Design review of a minibinder against an ATP synthase delta/epsilon subunit

The target was the ATP synthase F1 complex delta/epsilon subunit N-terminal domain-containing protein from Eubacteriales.

Target sequence: MGEIKASVLGFKEGLQAFEHVELVRIVSDKYNLLILKDYMPVLGEIHGKVEIVLEDGDRTETYEEIDGFFIHRNNEFELLITEDDYVE

Starting binder sequence: MVDRIVRFFSNLLERLSKLGDKNPSLFVRELFAHFDRMTELFEDEFGEYIDSDDGPGYVQVAGVPPGDDSSRELLRELRDAFAEVRELIEEYLQ

Predicted structure:
Amino acid sequence: MGEIKASVLGFKEGLQAFEHVELVRIVSDKYNLLILKDYMPVLGEIHGKVEIVLEDGDRTETYEEIDGFFIHRNNEFELLITEDDYVE
Amino acid sequence: MVDRIVRFFSNLLERLSKLGDKNPSLFVRELFAHFDRMTELFEDEFGEYIDSDDGPGYVQVAGVPPGDDSSRELLRELRDAFAEVRELIEEYLQ
């Protein structure tokens, strides 16, 4: 059972909210991070990929090659995508 | 990190101002709400760390080794950036 709630905001998809997330995997240029249930509070920049793995494990929402900022605490993951492939 | 967040919101608000629309779309309202939630999470979790000399190990800046010196300065800069963005949003909504 996934206990993480995730929210992702970007120009292409708008706000996407995910419930029952099992984990969030971040593969960034300077670090890799796996956020599981009850992970400690953490924030950071992302220059790379974010994978949101949903409860059944069969669905993964992937954000490739993004520039973003995230904050996580108490199983709530919030991501702001500050640059994706959006061209004005 | 900090400059990028401020730049993102400044650019967005400039585009919205060019459109002359003082009644922001649903997307813009959701963006502002998401930002407010991010600042709430930040203040709830990192505010005590920024103001405390305890040197808590219970918070983490991704890609930065655990420690209180450089992390605190980064978090203070981030708090200032969030305040600046909030002011920009408030100006836009008036």

All structures and effects on binding described here were a model's predictions, plausible perhaps, but none was measured.

The first variant, p.His34Lys in the binder's second helix, ranked far better than the starting design and became the running best. Histidine had rested against the target's strands, hydrogen bonding to Glu78 and the backbone of Leu79. Lysine kept that backbone bond and the contact with target Leu9, added hydrogen bonds to Ser7 and formed a salt bridge with Glu78. A flexible, positively charged side chain probably suited this cluster of oxygen atoms better than a short, mostly neutral ring.

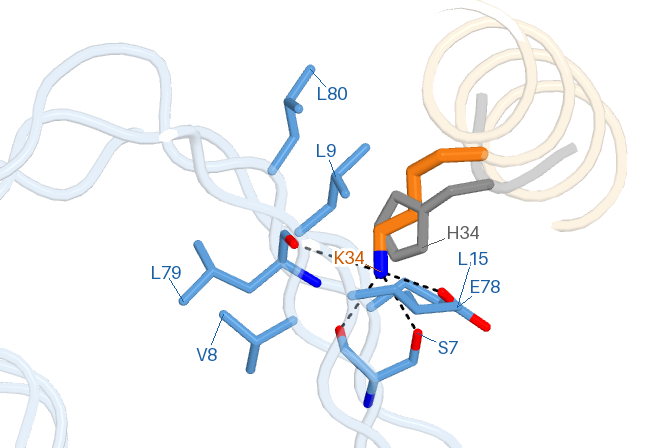
The p.His34Lys site with target Ser7, Leu9, Glu78 and Leu79, showing the old side chain in gray, the new one in orange and target residues in blue. Throughout, dashed lines are the polar contacts of just the one model drawn; some don't hold up in repeat predictions, and the text doesn't count them.

With Lys34 in place, p.Met1Ser at the binder's N-terminus gave a poorer predicted binder and was dropped. Methionine had lain across target Leu43, Gly44, Glu45 and Phe69, whereas serine retained only the backbone hydrogen bond to Glu45. Serine was presumably too small and polar to cover this partly hydrophobic strand surface.

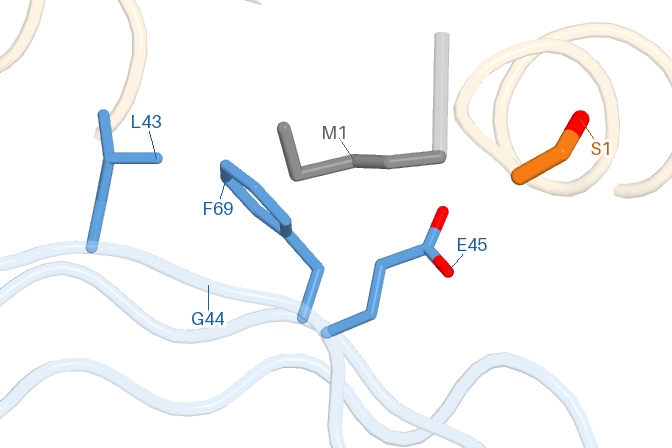
The p.Met1Ser site with target Leu43, Gly44, Glu45 and Phe69.

A variant combining p.Met1Phe and p.Tyr58Phe underperformed the running best in silico by a wide margin. Binder Phe1 still met target Gly44, Glu45 and Phe69 but missed Leu43, suggesting that a rigid ring followed this surface less well than methionine. At binder loop position 58, either aromatic residue only grazed target Met40 and Pro41. The two effects could not be separated, and neither mutation was kept.

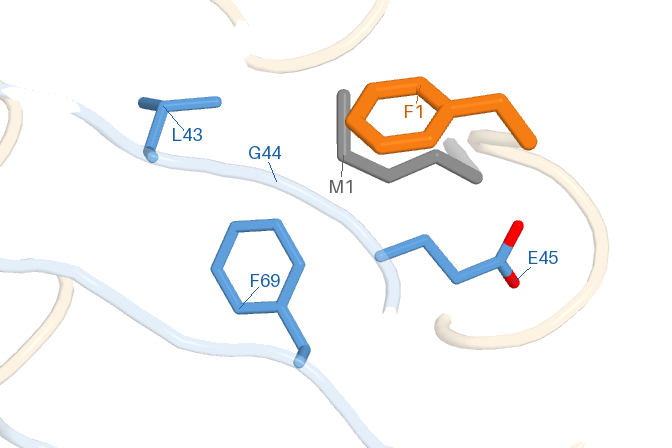
The p.Met1Phe mutation beside target Leu43, Gly44, Glu45 and Phe69.

The pair p.Phe27Met and p.Gly55Pro was favored by the calculation and joined Lys34 in the running best. In the second helix, Phe27 had touched target Leu9, Gly10 and Phe11; methionine kept Phe11 and reached Gly14 and Tyr86. The binder's first helix also engaged the target's C-terminal loop, with Phe8 meeting Glu83 and Tyr86 and Leu12 meeting Val87, although Phe8 left target Phe11. Binder Pro55 made no lasting contact with the target. Methionine may have accommodated Tyr86, and proline may have stiffened its own loop, but neither could be credited alone.

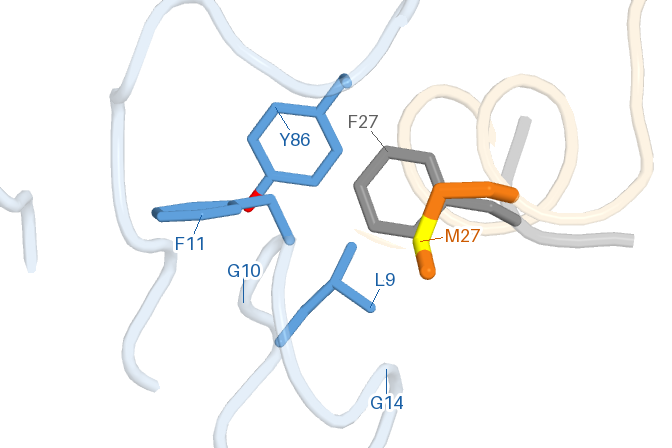
The p.Phe27Met site with target Leu9, Gly10, Phe11, Gly14 and Tyr86.

The mutation p.Phe46Tyr, also in the second helix, ranked far worse and was discarded. Phenylalanine had nestled against target Pro41, Val42 and Leu43, of which tyrosine held only Leu43. The added hydroxyl probably fitted poorly in this nonpolar spot, where it found no hydrogen bond partner on the target.

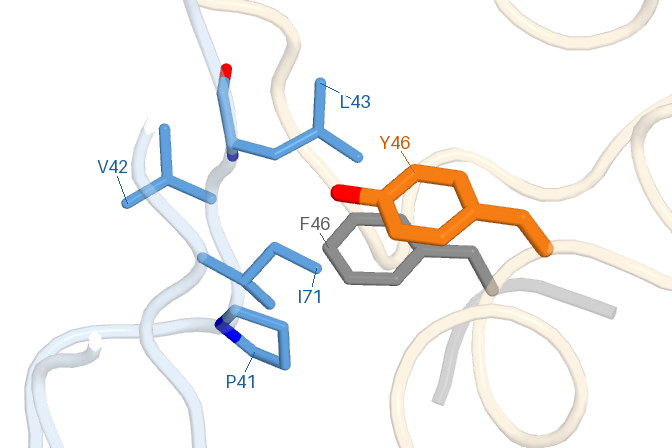
The p.Phe46Tyr site with target Pro41, Val42, Leu43 and Ile71.

In the third helix, p.Leu74Met underperformed in silico, so leucine stayed. Neither side chain touched the target consistently, and the only reported loss was the packing of binder Arg15 against target Asp84. The contacts offered no clear explanation.

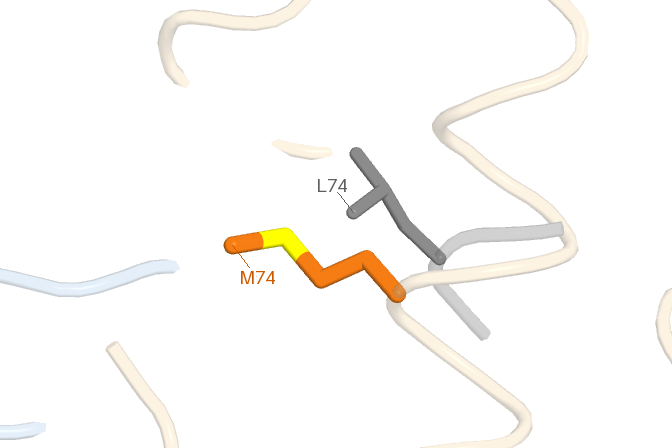
The p.Leu74Met site, with no target residue near enough to draw.

The calculation strongly disfavored p.Phe32Leu in the second helix, and it was not retained. Position 32 had no stable contact with the target before or after. Even so, binder Phe8 traded target Glu83 and Tyr86 for Leu9 and Gly10, and binder Arg4 stopped resting against His47. The larger phenylalanine may have supported the arrangement of the binder's helices, influencing the interface indirectly.

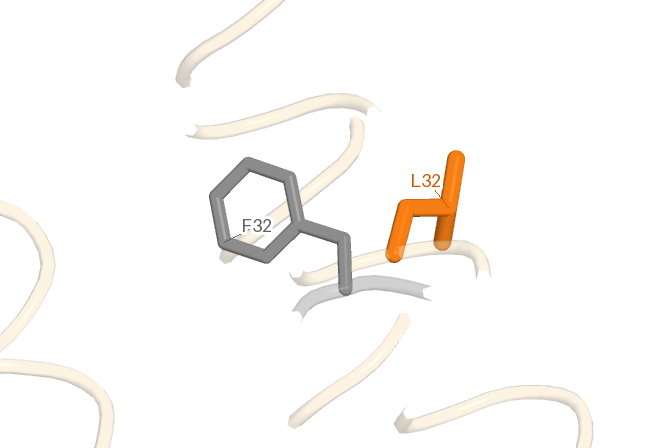
The p.Phe32Leu site, with the old binder laid onto the new pose and no target residue within drawing range.

Together, p.Leu31Val and p.Leu41Ser made a much poorer predicted binder, and both second-helix leucines were kept. Leu31 had spanned target Leu9, Leu80 and Tyr86, while the shorter valine reached only Leu9. Leu41 had leaned on target Arg73 and Glu78; serine stayed against Arg73 but exchanged the Glu78 packing for a hydrogen bond. Reduced hydrophobic coverage was a likely cause, though the share of each mutation remained unknown.

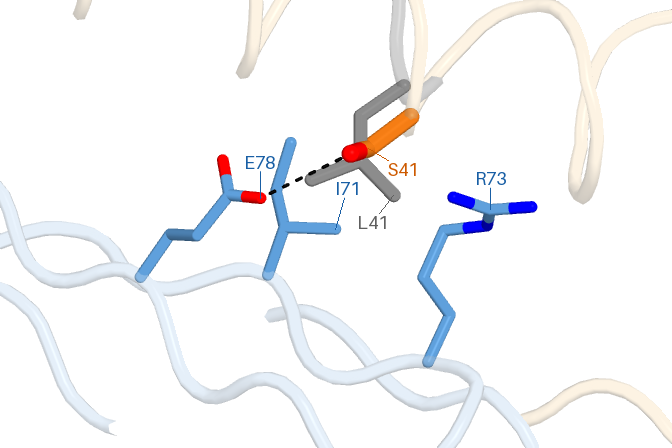
The p.Leu41Ser site with target Ile71, Arg73 and Glu78.

The first-helix variant p.Leu16Phe ranked far below the running best and was set aside. Leucine had touched target Val87, but phenylalanine found no regular partner, and binder Phe8 and Leu12 lost their contacts with target Glu83, Tyr86 and Val87. The bulkier ring seemed hard to reconcile with the way the target's C-terminal loop had lain against this helix.

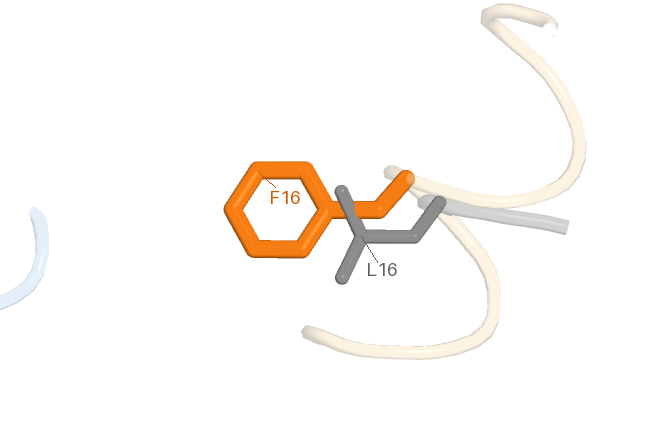
The p.Leu16Phe site, with the old binder superimposed on the new pose and no target residue close enough to show.

The loop mutation p.Ala62Asp was heavily disfavored by the calculation and went no further. Alanine had tucked its methyl group against target Tyr31 and Phe70 while its backbone paired with that of Leu43. Aspartate preserved the pairing and added a hydrogen bond to the backbone of target Glu45, but lost both aromatic contacts. That bond probably could not repay the cost of bringing a charge into a small hydrophobic site.

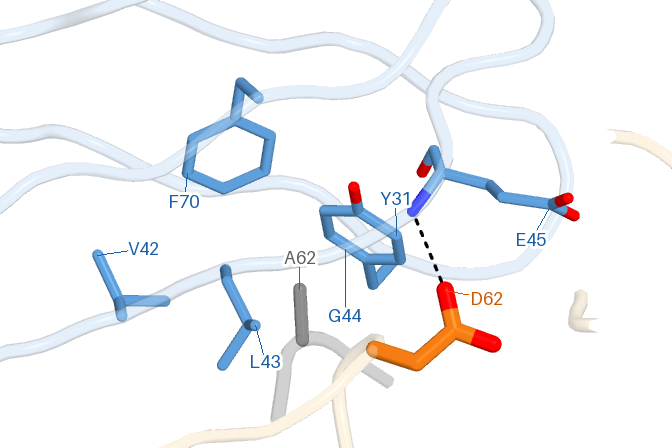
The p.Ala62Asp site with target Tyr31, Leu43, Glu45 and Phe70.

Back in the second helix, p.Leu41Tyr greatly underperformed in silico and was rejected. Tyrosine maintained leucine's contacts with target Arg73 and Glu78, and both touched and hydrogen bonded to Glu76. Elsewhere, however, binder Phe8 and Leu12 gave up target Glu83, Tyr86 and Val87 and met Phe11. The local gains did not explain the result; the large ring may have altered how the binder sat on the target.

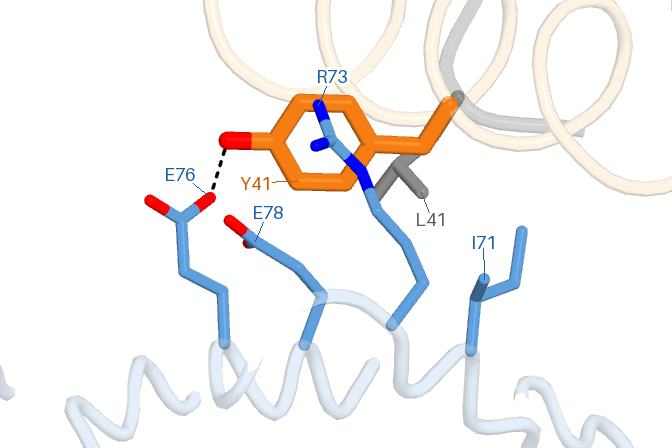
The p.Leu41Tyr mutation beside target Ile71, Arg73, Glu76 and Glu78.

With p.Arg15Leu in the first helix, the design ranked far worse, so arginine remained. It had lain against target Asp84 and donated a hydrogen bond to that residue's backbone. Leucine, whose side chain cannot make such a bond, touched target Phe11 instead, and binder Phe8 lost Glu83. The long polar side chain had plausibly helped tether the target's C-terminal loop.

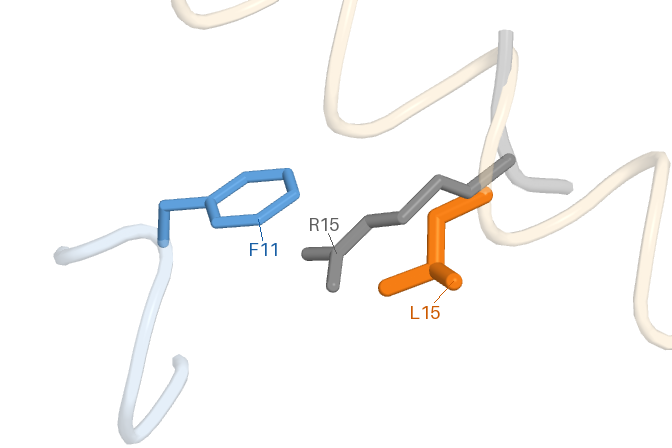
The p.Arg15Leu site with target Phe11, the old binder laid onto the new pose.

The variant p.Met38Phe was a far poorer predicted binder and was not carried forward. From the second helix, methionine had contacted target Phe69, Phe70, Ile71, Glu78 and Leu80. Phenylalanine covered similar ground, exchanging Phe70 for Leu79, but binder Arg15 lost its hold on target Asp84 and Phe8 lost Glu83. This central patch appeared to suit a pliable side chain better than a rigid ring, although both were hydrophobic.

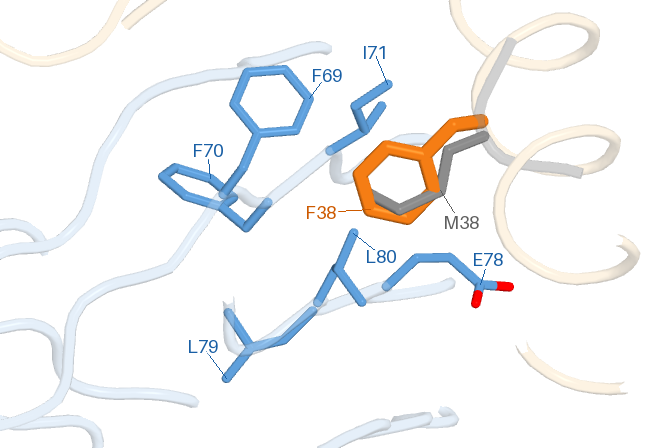
The p.Met38Phe site with target Phe69, Phe70, Ile71, Glu78, Leu79 and Leu80.

Combining p.Asn23Arg with p.Asp44Glu left the ranking about the same, and the running best stood. Binder loop position 23 had no persistent target contact with either residue. In the second helix, Glu44 just brushed target Arg73, where aspartate had made no lasting contact. Both positions seemed peripheral, though opposing effects could not be excluded.

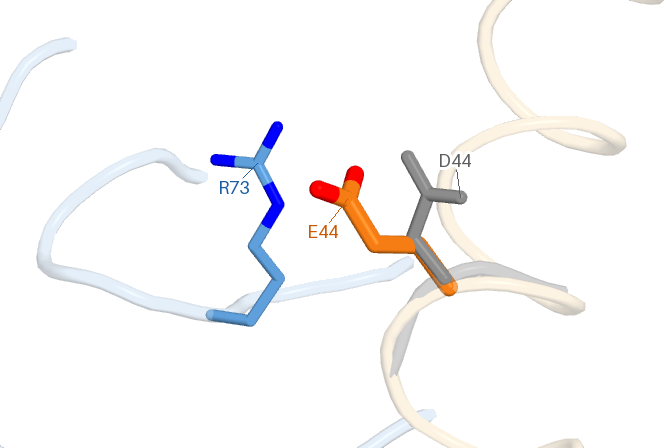
The p.Asp44Glu site with target Arg73.

The calculation strongly disfavored p.Met1Leu together with p.Phe9Tyr, and neither was adopted. Leucine retained target Glu45 and Phe69 but lost Leu43 and Gly44. In the first helix, Tyr9 rested on target Leu80 as phenylalanine had, presumably bringing a hydroxyl into nonpolar surroundings. Either mutation could have been responsible, but serine, phenylalanine and leucine at binder position 1 had all missed Leu43, hinting that methionine's reach mattered.

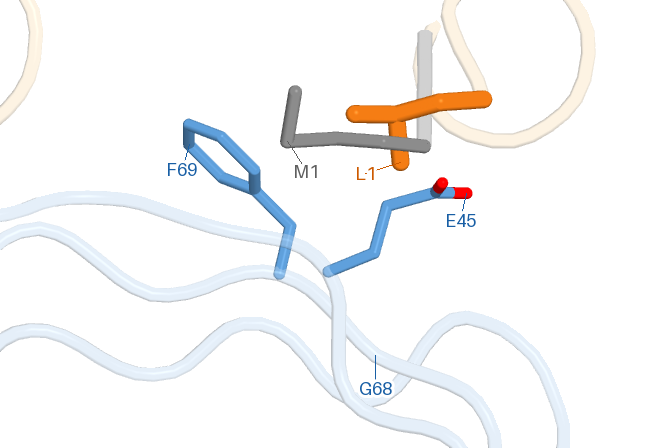
The p.Met1Leu site with target Glu45, Gly68 and Phe69, the old binder overlaid on the new pose.

The first-helix mutation p.Phe8His ranked much worse and was dropped. Phenylalanine had sat against target Thr82, Glu83 and Tyr86, whereas histidine touched Asp67 and Thr82. Binder Leu12 also lost target Val87, and Arg15 lost its hydrogen bond to Asp84. The smaller, more polar ring probably offered the target's C-terminal loop a poorer surface to settle on.

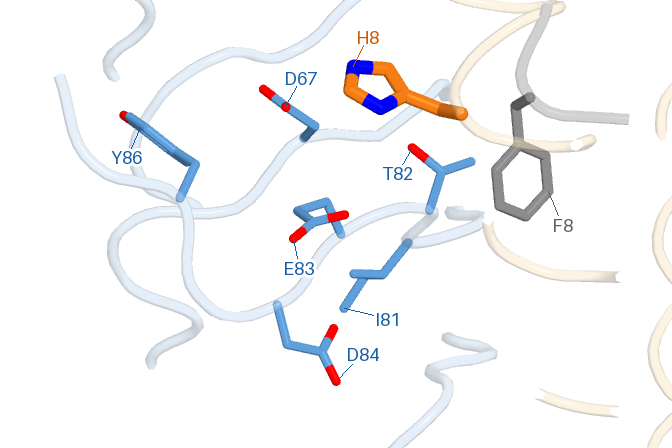
The p.Phe8His site with target Asp67, Thr82, Glu83 and Tyr86.

Restoring two starting residues through p.Met27Phe and p.Lys34His gave a variant that underperformed sharply in silico and was not kept. Binder Phe27 touched target Gly10, Phe11 and Gly14 but not Tyr86. Binder His34 lacked lysine's hydrogen bonds to target Ser7 and replaced the Glu78 salt bridge with a hydrogen bond. Because Pro55 was still present, the result suggested that proline could not stand in for Met27 and Lys34 together.

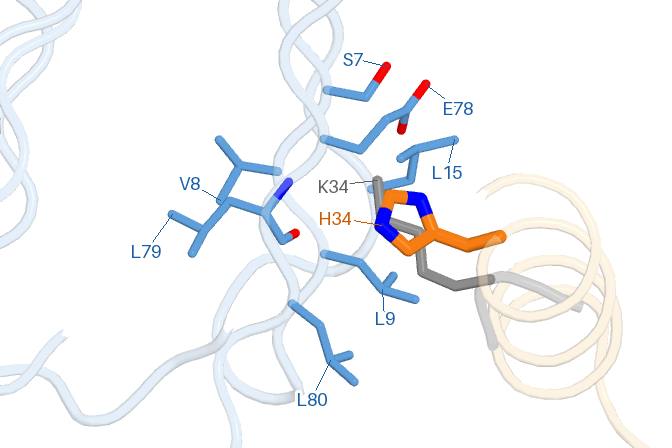
The p.Lys34His site with target Ser7, Leu9, Glu78 and Leu80.

The best design overall carried p.Phe27Met, p.His34Lys and p.Gly55Pro. It ranked far better than the start, and its interface was predicted with confidence.

Final binder sequence: MVDRIVRFFSNLLERLSKLGDKNPSLMVRELFAKFDRMTELFEDEFGEYIDSDDPPGYVQVAGVPPGDDSSRELLRELRDAFAEVRELIEEYLQ

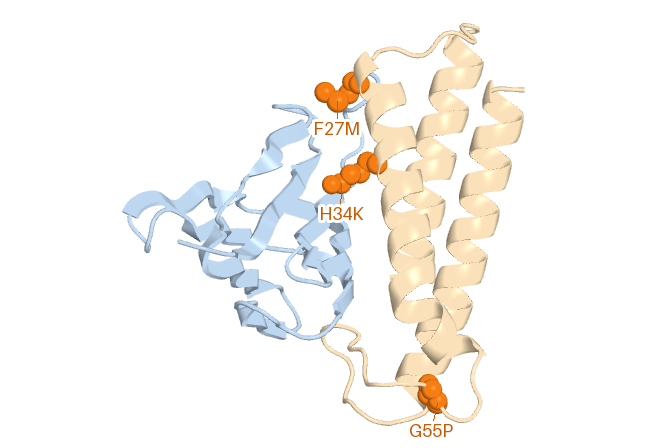
The whole final complex, with the target in pale blue, the binder in pale orange and side chains that differ from the start as orange spheres.

The predictions favored a binder that covered the target's hydrophobic strand residues, notably Leu9, Leu43, Phe69, Ile71 and Leu80, with closely fitting nonpolar side chains. On the binder, that meant flexible methionines at positions 1 and 38, phenylalanine at 46 and probably leucine at 31. Binder Gln60 and Ala62 paired with the target backbone at Pro41 and Leu43, with small, nonpolar alanine preferred over aspartate. The clearest single gain came from binder Lys34, whose positive charge met target Ser7 and Glu78.

The predictions also favored engaging the target's C-terminal loop through aromatic Phe8, aliphatic Leu12 and Leu16, hydrogen-bonding Arg15 and probably Met27. Many disfavored variants lost some of these contacts, even when the mutation lay elsewhere. The changes to avoid were larger rings at binder positions 16, 38 and 41, added polarity at 1, 8, 46 and 62, leucine in place of Arg15, and casual replacement of residues away from the interface, such as Phe32 and Leu74. A new hydrogen bond was not in itself enough to improve predicted binding when packing was lost along with it.